Q: The target is a Nudix hydrolase domain-containing protein: MTVKLLLLDQDDRVLLIRSADPASGTQCWYPVGGGVETGESLQQAASREAHEETGLSTLPVGSPVWTRDHTYRYDGRTVEVHEDWLLHRVGHFEPRPAALSDFEARTISGFRWWRADDLSRTTDTVFPPRLGELLSALLRHGLPQAPVDITEPAPS

The starting design is a 90-residue minibinder: MSLKELLKEIKKEFEEIKKEMMPPFKKIGNPDGFRTVIMFSFFFQEIEKMEPLEAGKLLVEQLDKNPGARFIRDRKEFKKLLDKIRKEVS

The predicted pose of the binder on its target:
Amino acid sequence: MTVKLLLLDQDDRVLLIRSADPASGTQCWYPVGGGVETGESLQQAASREAHEETGLSTLPVGSPVWTRDHTYRYDGRTVEVHEDWLLHRVGHFEPRPAALSDFEARTISGFRWWRADDLSRTTDTVFPPRLGELLSALLRHGLPQAPVDITEPAPS
Amino acid sequence: MSLKELLKEIKKEFEEIKKEMMPPFKKIGNPDGFRTVIMFSFFFQEIEKMEPLEAGKLLVEQLDKNPGARFIRDRKEFKKLLDKIRKEVS
């Protein structure tokens, strides 16, 4: 079980983290988030991950907006990942990771506040696929009454 | 097989896992898995410069203390090599 945070600034830009493979340079932009620890609520996990990854010390209560599921197999084991996506309206800030190990900190090669239409135009790899389109729809339609399932269709 | 050879073989198994995780992020992304793979990519570069005993002890420690690494550590051939390394460094 994981939580993903749409941290939006006052101009509706979302904060994404960049990671890149040191050997190949393969990169991905993705939102703040991570695993929900035993005994944590979704908001507790969100606050911890925001602090660890960006240094943000106070996270407002988030609104559930999306769910996403995927499953993969390793040597006869099925690993299910359920993602709960929370929208958090925050002020613009300059992220600085806190409370990460040296190797964890190396995984973060940068941060950027992205407009949804810039996400739709970029040639960089962005997670989830079609984040710009999904975010544009969310901004246009407002908070859904129940979280929207954004799980990609299974490949045929 | 010596500890030095075991470390070379387990790195090869890690590279196979890495190939499976890339490029899946372009279609059906798992950024937590991608980030874990990136962390161990940096890690394997660093331990290449260490004495085999020190490298082996650190590898076991990093895999044991990182719950997000289960998808790496529990792979059949990776686990087989890791268990041999555990014996050599204990």
């Amino acid at each position: 079980m994981t939580v993903k945070l749409l941290l939006l600034d006052q101009d509706d830009r979302v904060l994404l983290i960049r990671s890149a493979d040191p050997a190949s340079g393969t990169q991905c932009w993705y939102p703040v988030g991570g695993g929900v620890e035993t005994g944590e609520s979704l908001q507790q996990a969100a606050s911890r991950e925001a602090h660890e990854e960006t240094g943000l010390s106070t996270l407002p209560v988030g609104s559930p907006v999306w769910t996403r599921d995927h499953t993969y197999r390793y040597d006869g084991r099925t690993v299910e990942v359920h993602e709960d996506w929370l929208l958090h309206r925050v002020g613009h800030f300059e992220p600085r990771p806190a409370a990460l190990s040296d190797f964890e900190a190396r995984t973060i090669s940068g941060f950027r506040w992205w407009r949804a239409d810039d996400l739709s135009r970029t040639t960089d790899t962005v997670f989830p696929p079609r984040l710009g389109e999904l975010l544009s729809a969310l901004l246009r339609h407002g908070l859904p009454q129940a979280p929207v399932d954004i799980t990609e269709p299974a490949p045929s | 097989m010596s500890l030095k050879e075991l470390l070379k073989e387990i790195k090869k198994e890690f590279e196979e896992i890495k190939k499976e995780m890339m490029p899946p992020f372009k279609k059906i992304g798992n950024p937590d898995g991608f980030r874990t793979v990136i962390m161990f990519s940096f890690f394997f570069q660093e331990i290449e410069k260490m004495e085999p005993l020190e490298a082996g002890k650190l590898l076991v420690e990093q895999l044991d203390k990182n719950p997000g690494a289960r998808f790496i550590r529990d792979r059949k051939e990776f686990k087989k090599l890791l268990d041999k390394i555990r014996k050599e460094v204990s």

How does it sit?

A: Mostly on its second helix. Binder Phe34, Ile38 and Phe42 lie along target Ser19 to Pro22, while binder Met39 and Phe43 meet target Phe103. Binder Lys18, Asp32 and Glu46 form salt bridges with target Asp21, Lys4 and Arg106, respectively. All structures and outcomes here are computed predictions, unconfirmed by experiment.

Q: What does the binder swap F43K do?

A: Phe43, in helix 2, rests against target Phe103. With lysine the modelled interface improves, making this mutant the current lead. Lys43 keeps that contact, while binder Phe25 gains target Phe127 and binder Gly29 loses a backbone hydrogen bond to target Arg68. Position 43 apparently needs no ring.

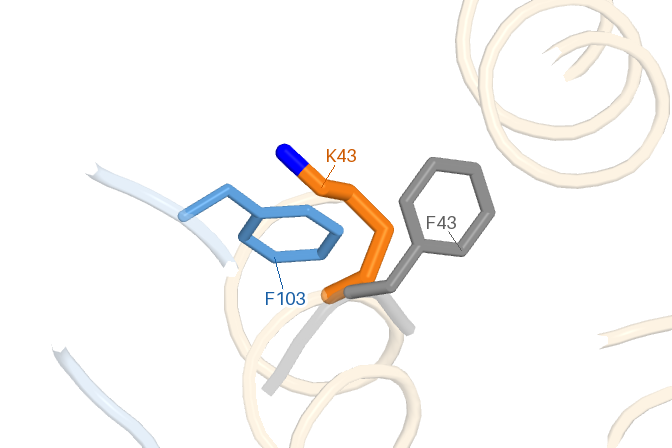
F43K beside target Phe103, with the old side chain gray, the new one orange and target residues blue. These views use one predicted model apiece and draw its polar contacts as dashes; the discussion ignores those that don't recur across predictions.

Q: What about N30D, P31A and R75F together?

A: All sit in loops. Asn30 grazes target Tyr72, Pro31 meets target Tyr30 and Phe127, and Arg75 lies against target Tyr74 and Asp75. The mutant ranks far lower. The binder shifts, placing its Asp30 and Asp32 near target Glu83. Charge repulsion may contribute, though no swap is isolated.

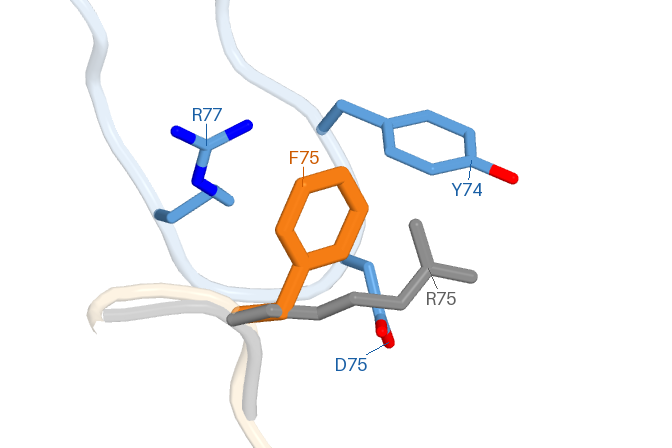
R75F near target Tyr74, Asp75 and Arg77, with the old binder laid onto the new pose.

Q: And I38V?

A: Ile38, in helix 2, touches target Ser19, Ala20, Asp21 and Thr107. Predicted affinity falls. Valine, one carbon smaller, no longer reaches target Ser19 or Thr107, so looser packing is the likely cost in this setting.

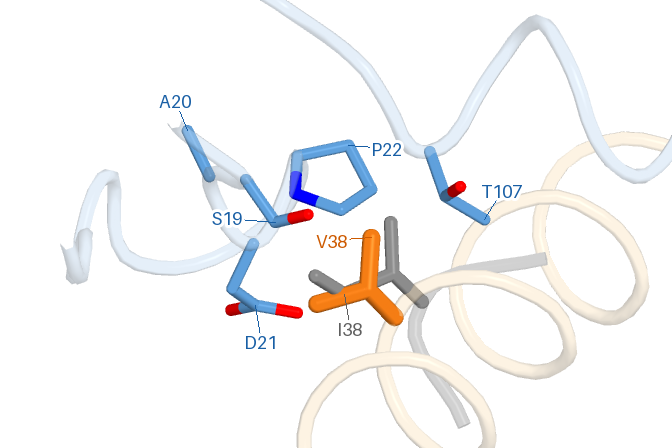
I38V among target Ser19, Ala20, Asp21, Pro22 and Thr107.

Q: How do G29N, P31L and R35G fare?

A: Loop residue Gly29 skims target His70, and Pro31 meets target Tyr30 and Phe127. Arg35, in helix 2, hydrogen-bonds to target Tyr30 and Thr107 and pairs with target Glu53. The predicted loss is large, and the binder cannot be placed reliably. Crowding the loop or loosening the helix with glycine could be responsible.

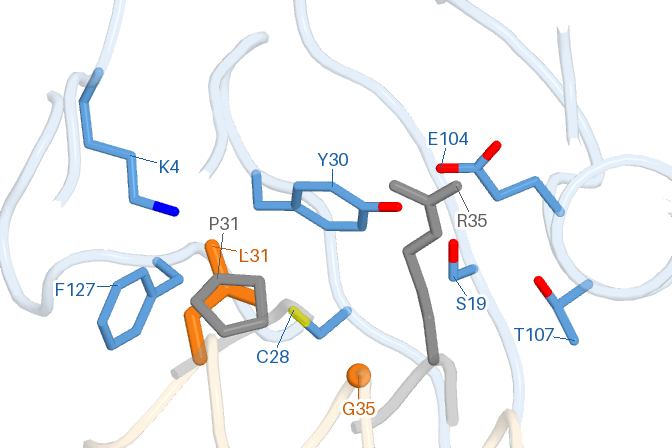
R35G and P31L near target Tyr30, Thr107 and Phe127.

Q: What happens with P23Q, Q45M and R75M?

A: Pro23, in helix 1, contacts target Thr26 and Thr125. Gln45, in helix 2, brushes target Pro22 and Ala23, and Arg75 meets target Tyr74 and Asp75. The modelled interface deteriorates sharply. No dependable pose emerges, so contacts cannot explain why.

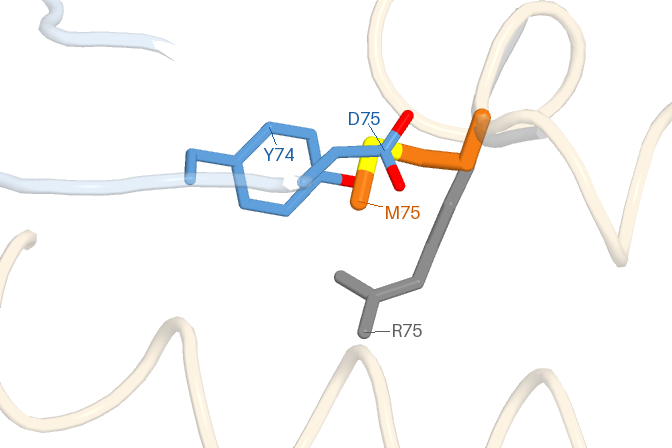
R75M near target Tyr74 and Asp75, with the mutant laid onto the earlier pose.

Q: What does P31A do alone?

A: Pro31 sits against the rings of target Tyr30 and Phe127. The swap is expected to hurt. Ala31 keeps only the latter contact, and the binder shifts, its Phe25 moving from target Phe127 to target Tyr72. Proline's ring probably supports the current lead's seating.

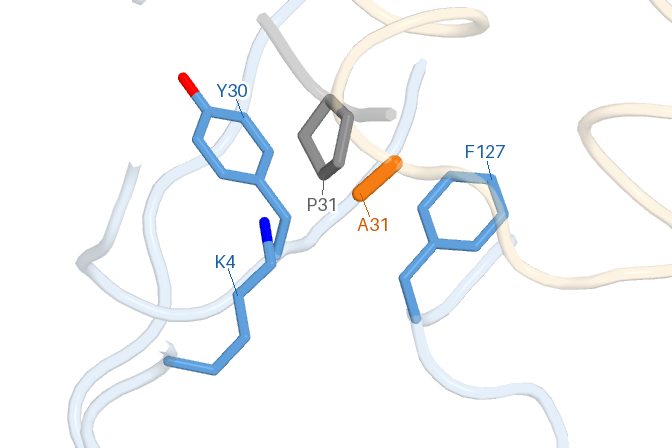
P31A beside target Lys4, Tyr30 and Phe127.

Q: And F42Y with R75F?

A: Phe42, in helix 2, covers target Pro22, while Arg75 touches target Tyr74 and Asp75. This pair ranks lower. Tyr42 adds target Thr107, to which binder Arg35 loses its hydrogen bond, and Phe75 trades target Asp75 for target Tyr72. Either swap could be at fault.

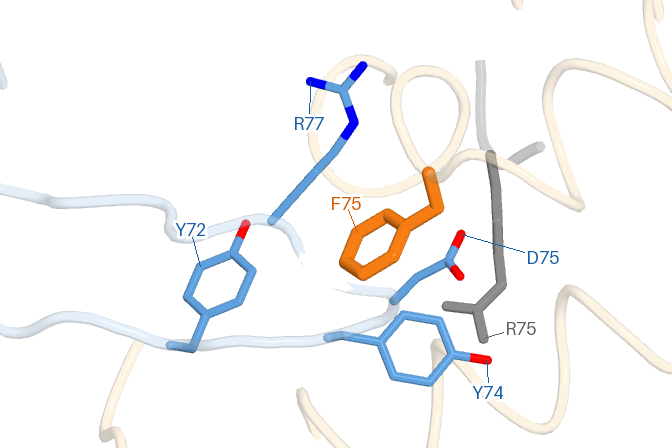
R75F among target Tyr72, Tyr74, Asp75 and Arg77.

Q: What about F42Y by itself?

A: Again Phe42 starts on target Pro22, and again predicted affinity falls. Tyr42 keeps that contact and adds target Arg106, but binder Ser41 loses its hydrogen bond to target Asp21. Accommodating the hydroxyl may disturb this neighbor.

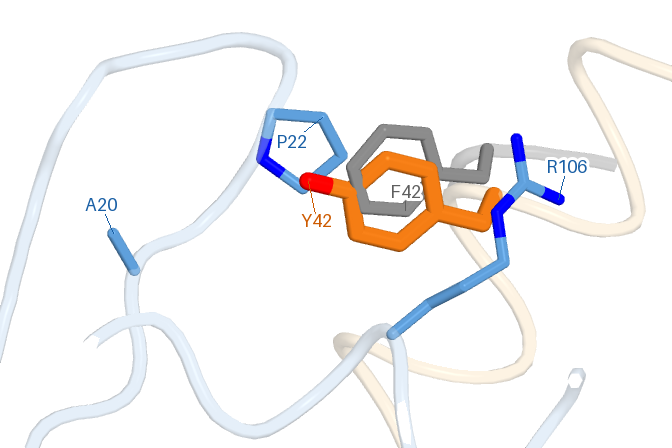
F42Y beside target Ala20, Pro22 and Arg106.

Q: How do F25L and F42L compare?

A: Phe25, in helix 1, leans on target Phe127, and Phe42 on target Pro22. The result is a large predicted loss. Leu25 hardly reaches its partner, Leu42 moves to target Asp21, and the shifted binder loses its Lys18 salt bridge. Leucine may be too small to replace one or both rings.

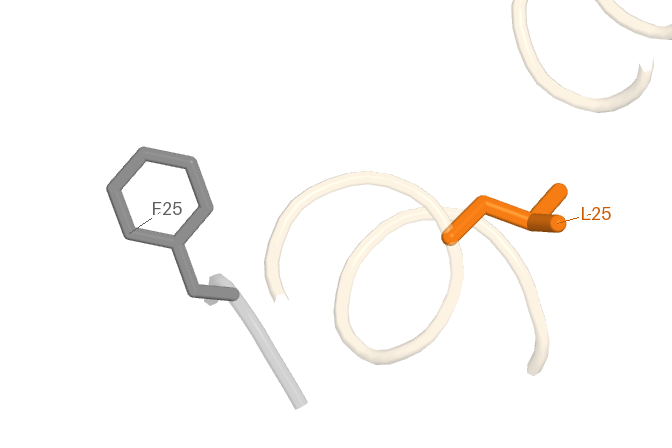
F25L, with the old binder laid onto the new pose.

Q: What of E20R, K27H and I28V?

A: In helix 1, Glu20 lightly touches target Arg73 and Tyr74, Lys27 grazes target His70 and Tyr72, and Ile28 has no consistent partner. The mutant ranks far lower and has no trustworthy pose. Such faint original contacts do not explain the drop.

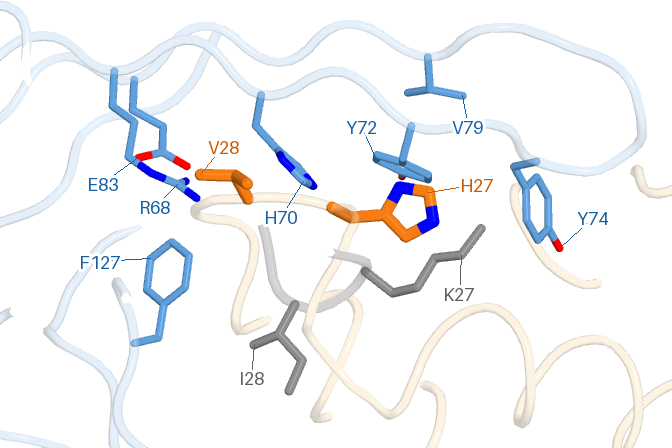
I28V and K27H near target Arg68, His70 and Tyr72, with the mutant laid onto the earlier pose.

Q: And R75N?

A: Arg75 lies along target Tyr74 and Asp75. The modelled interface deteriorates. Asn75 only brushes target Asp75, and the contacts of binder helix 1 rearrange. Lost packing against that target pair is a plausible cause.

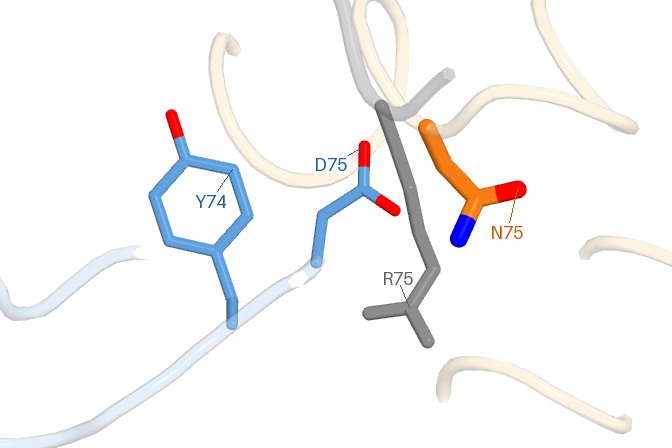
R75N beside target Tyr74 and Asp75.

Q: What do P24V and P31A do together?

A: Pro24, in helix 1, has no stable target contact, while Pro31 meets target Tyr30 and Phe127. Predicted affinity rises, and both swaps join F43K in the current lead. Val24 grazes target Tyr72, and Ala31 keeps target Phe127. The binder shifts, bringing its Phe25 to target Tyr72, its Lys26 to target Thr125 and its Ile28 backbone to target Arg68.

Since P31A alone ranks lower, P24V makes the difference here. The two mutants have similar contacts, so the benefit may come from restoring a backbone hydrogen-bond donor within the helix.

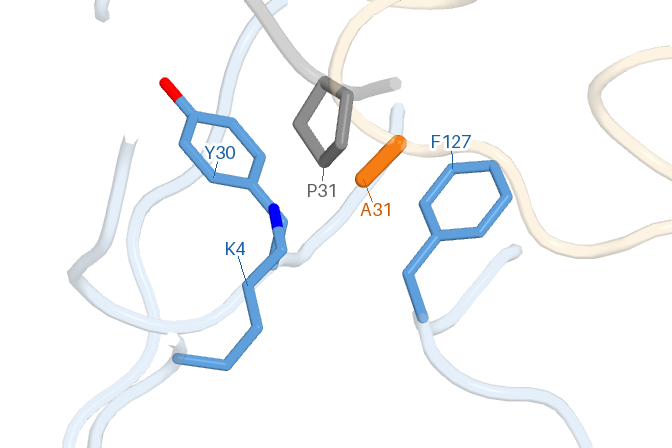
P31A near target Lys4, Tyr30 and Phe127.

Q: How about M22Q, V24F and K27I?

A: In helix 1, Met22 skims target Thr26, Val24 skims target Tyr72, and Lys27 rests on target Pro155. These swaps are expected to hurt badly. Phe24 presses on target Tyr72, Ile27 keeps target Pro155, and Gln22 grazes target Asp21. Binder Asn30 and Lys76 lose hydrogen bonds to target His70 and Asp75, which may outweigh the added packing.

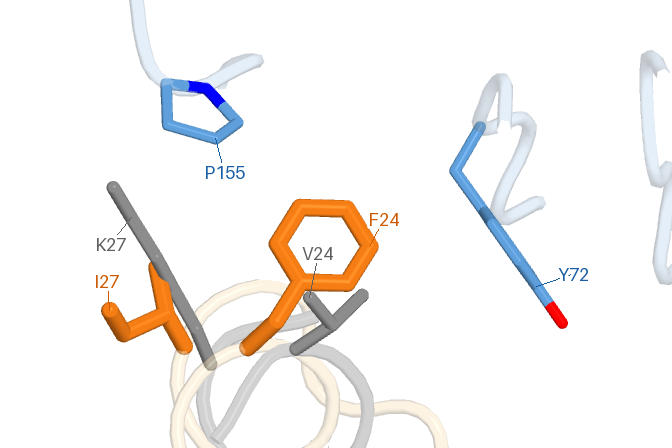
K27I and V24F beside target Tyr72 and Pro155.

Q: What about R35P, I38V and K43I?

A: In helix 2, Arg35 hydrogen-bonds to target Tyr30, and Ile38 touches target Ala20, Asp21 and Thr107. Lys43 meets target Phe103, close to the similarly charged target Arg106. This is a predicted gain, and all three enter the current lead.

Pro35 rests on target Tyr30, Val38 keeps isoleucine's partners this time, and Ile43 retains target Phe103. Binder Met21 also gains target Tyr74. Removing repulsion may help, and proline is often tolerated near a helix's start, but no swap can take sole credit.

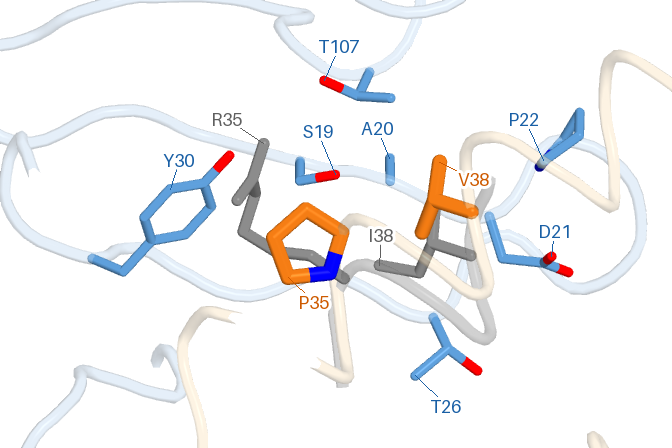
I38V and R35P near target Ala20, Asp21, Tyr30 and Thr107.

Q: And K26M with R75P?

A: Lys26, in helix 1, touches target Thr26 and Thr125. Arg75 lies against target Tyr74 and forms a salt bridge with target Asp75. The ranking is essentially unchanged, so the current lead stays. Both replacements preserve the packing, and binder Asp74 and Lys76 gain backbone hydrogen bonds, perhaps offsetting the lost salt bridge and other contacts.

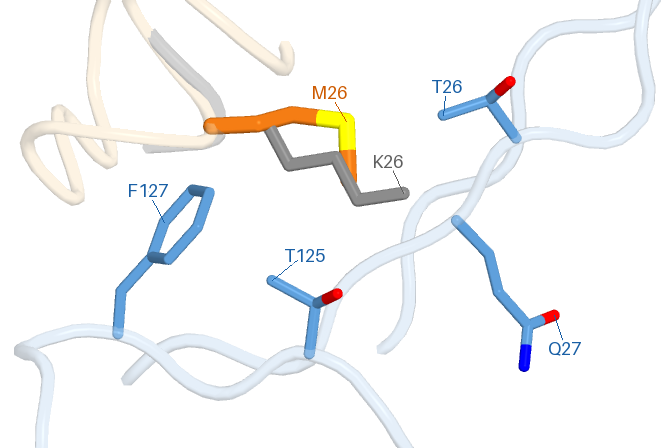
K26M among target Thr26, Gln27, Thr125 and Phe127.

Q: What happens with K26I, F34K and R75W?

A: Lys26 and Arg75 have those same partners, and Phe34, in helix 2, nestles among target Ser19, Thr26, Gln27, Cys28 and Phe127. Predicted affinity falls steeply, leaving no reliable placement. Putting a charge in the ring's site is a plausible cause, though the other swaps may contribute.

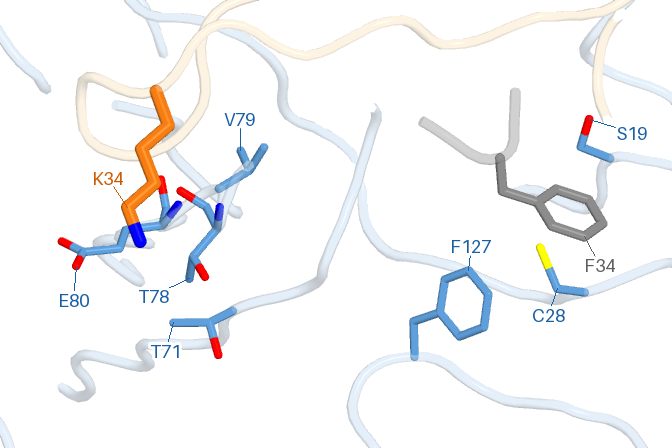
F34K with target Ser19, Cys28 and Phe127, the mutant laid onto the earlier pose.

Q: Which design ranks highest overall?

A: The one carrying P24V, P31A, R35P, I38V and F43I, which ranks far above the start and has a confidently predicted interface: MSLKELLKEIKKEFEEIKKEMMPVFKKIGNADGFPTVVMFSFIFQEIEKMEPLEAGKLLVEQLDKNPGARFIRDRKEFKKLLDKIRKEVS

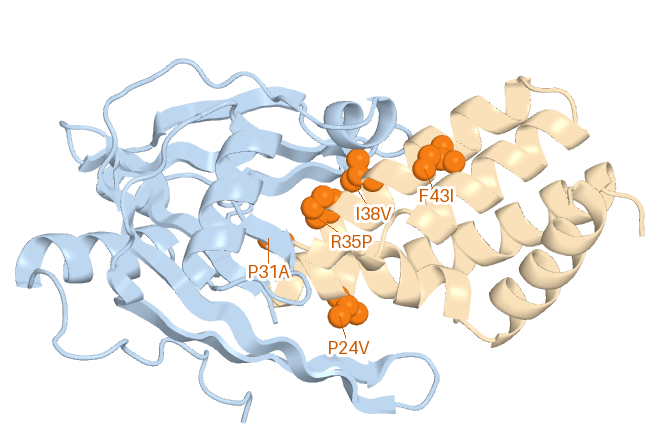
The whole final complex, with the target pale blue, the binder pale orange and side chains that differ from the start as orange spheres.

Q: What does this target want from a binder?

A: The predictions favor a largely nonpolar face on helix 2: Phe34 against target Cys28 and Phe127, a branched residue at 38 that reaches target Thr107, Phe42 on target Pro22, and Met39 and Ile43 on target Phe103. Binder Met21, Val24 and Phe25 cover target Tyr72, while binder position 75 suits a side chain that packs against target Tyr74 and Asp75.

Around this packing, binder Lys18, Asp32 and Glu46 pair with target Asp21, Lys4 and Arg106. Hydrogen bonds link binder Ser41 to target Asp21, and binder residues 28 to 30 to target Arg68 and His70.

The predictions disfavor tyrosine at binder position 42 and asparagine at 75. Less certainly, since these swaps come in groups, they disfavor acid near target Glu83, lysine at binder position 34, and leucines at 25 and 42. Context matters too: P31A and I38V each rank lower alone, yet both belong to the top design.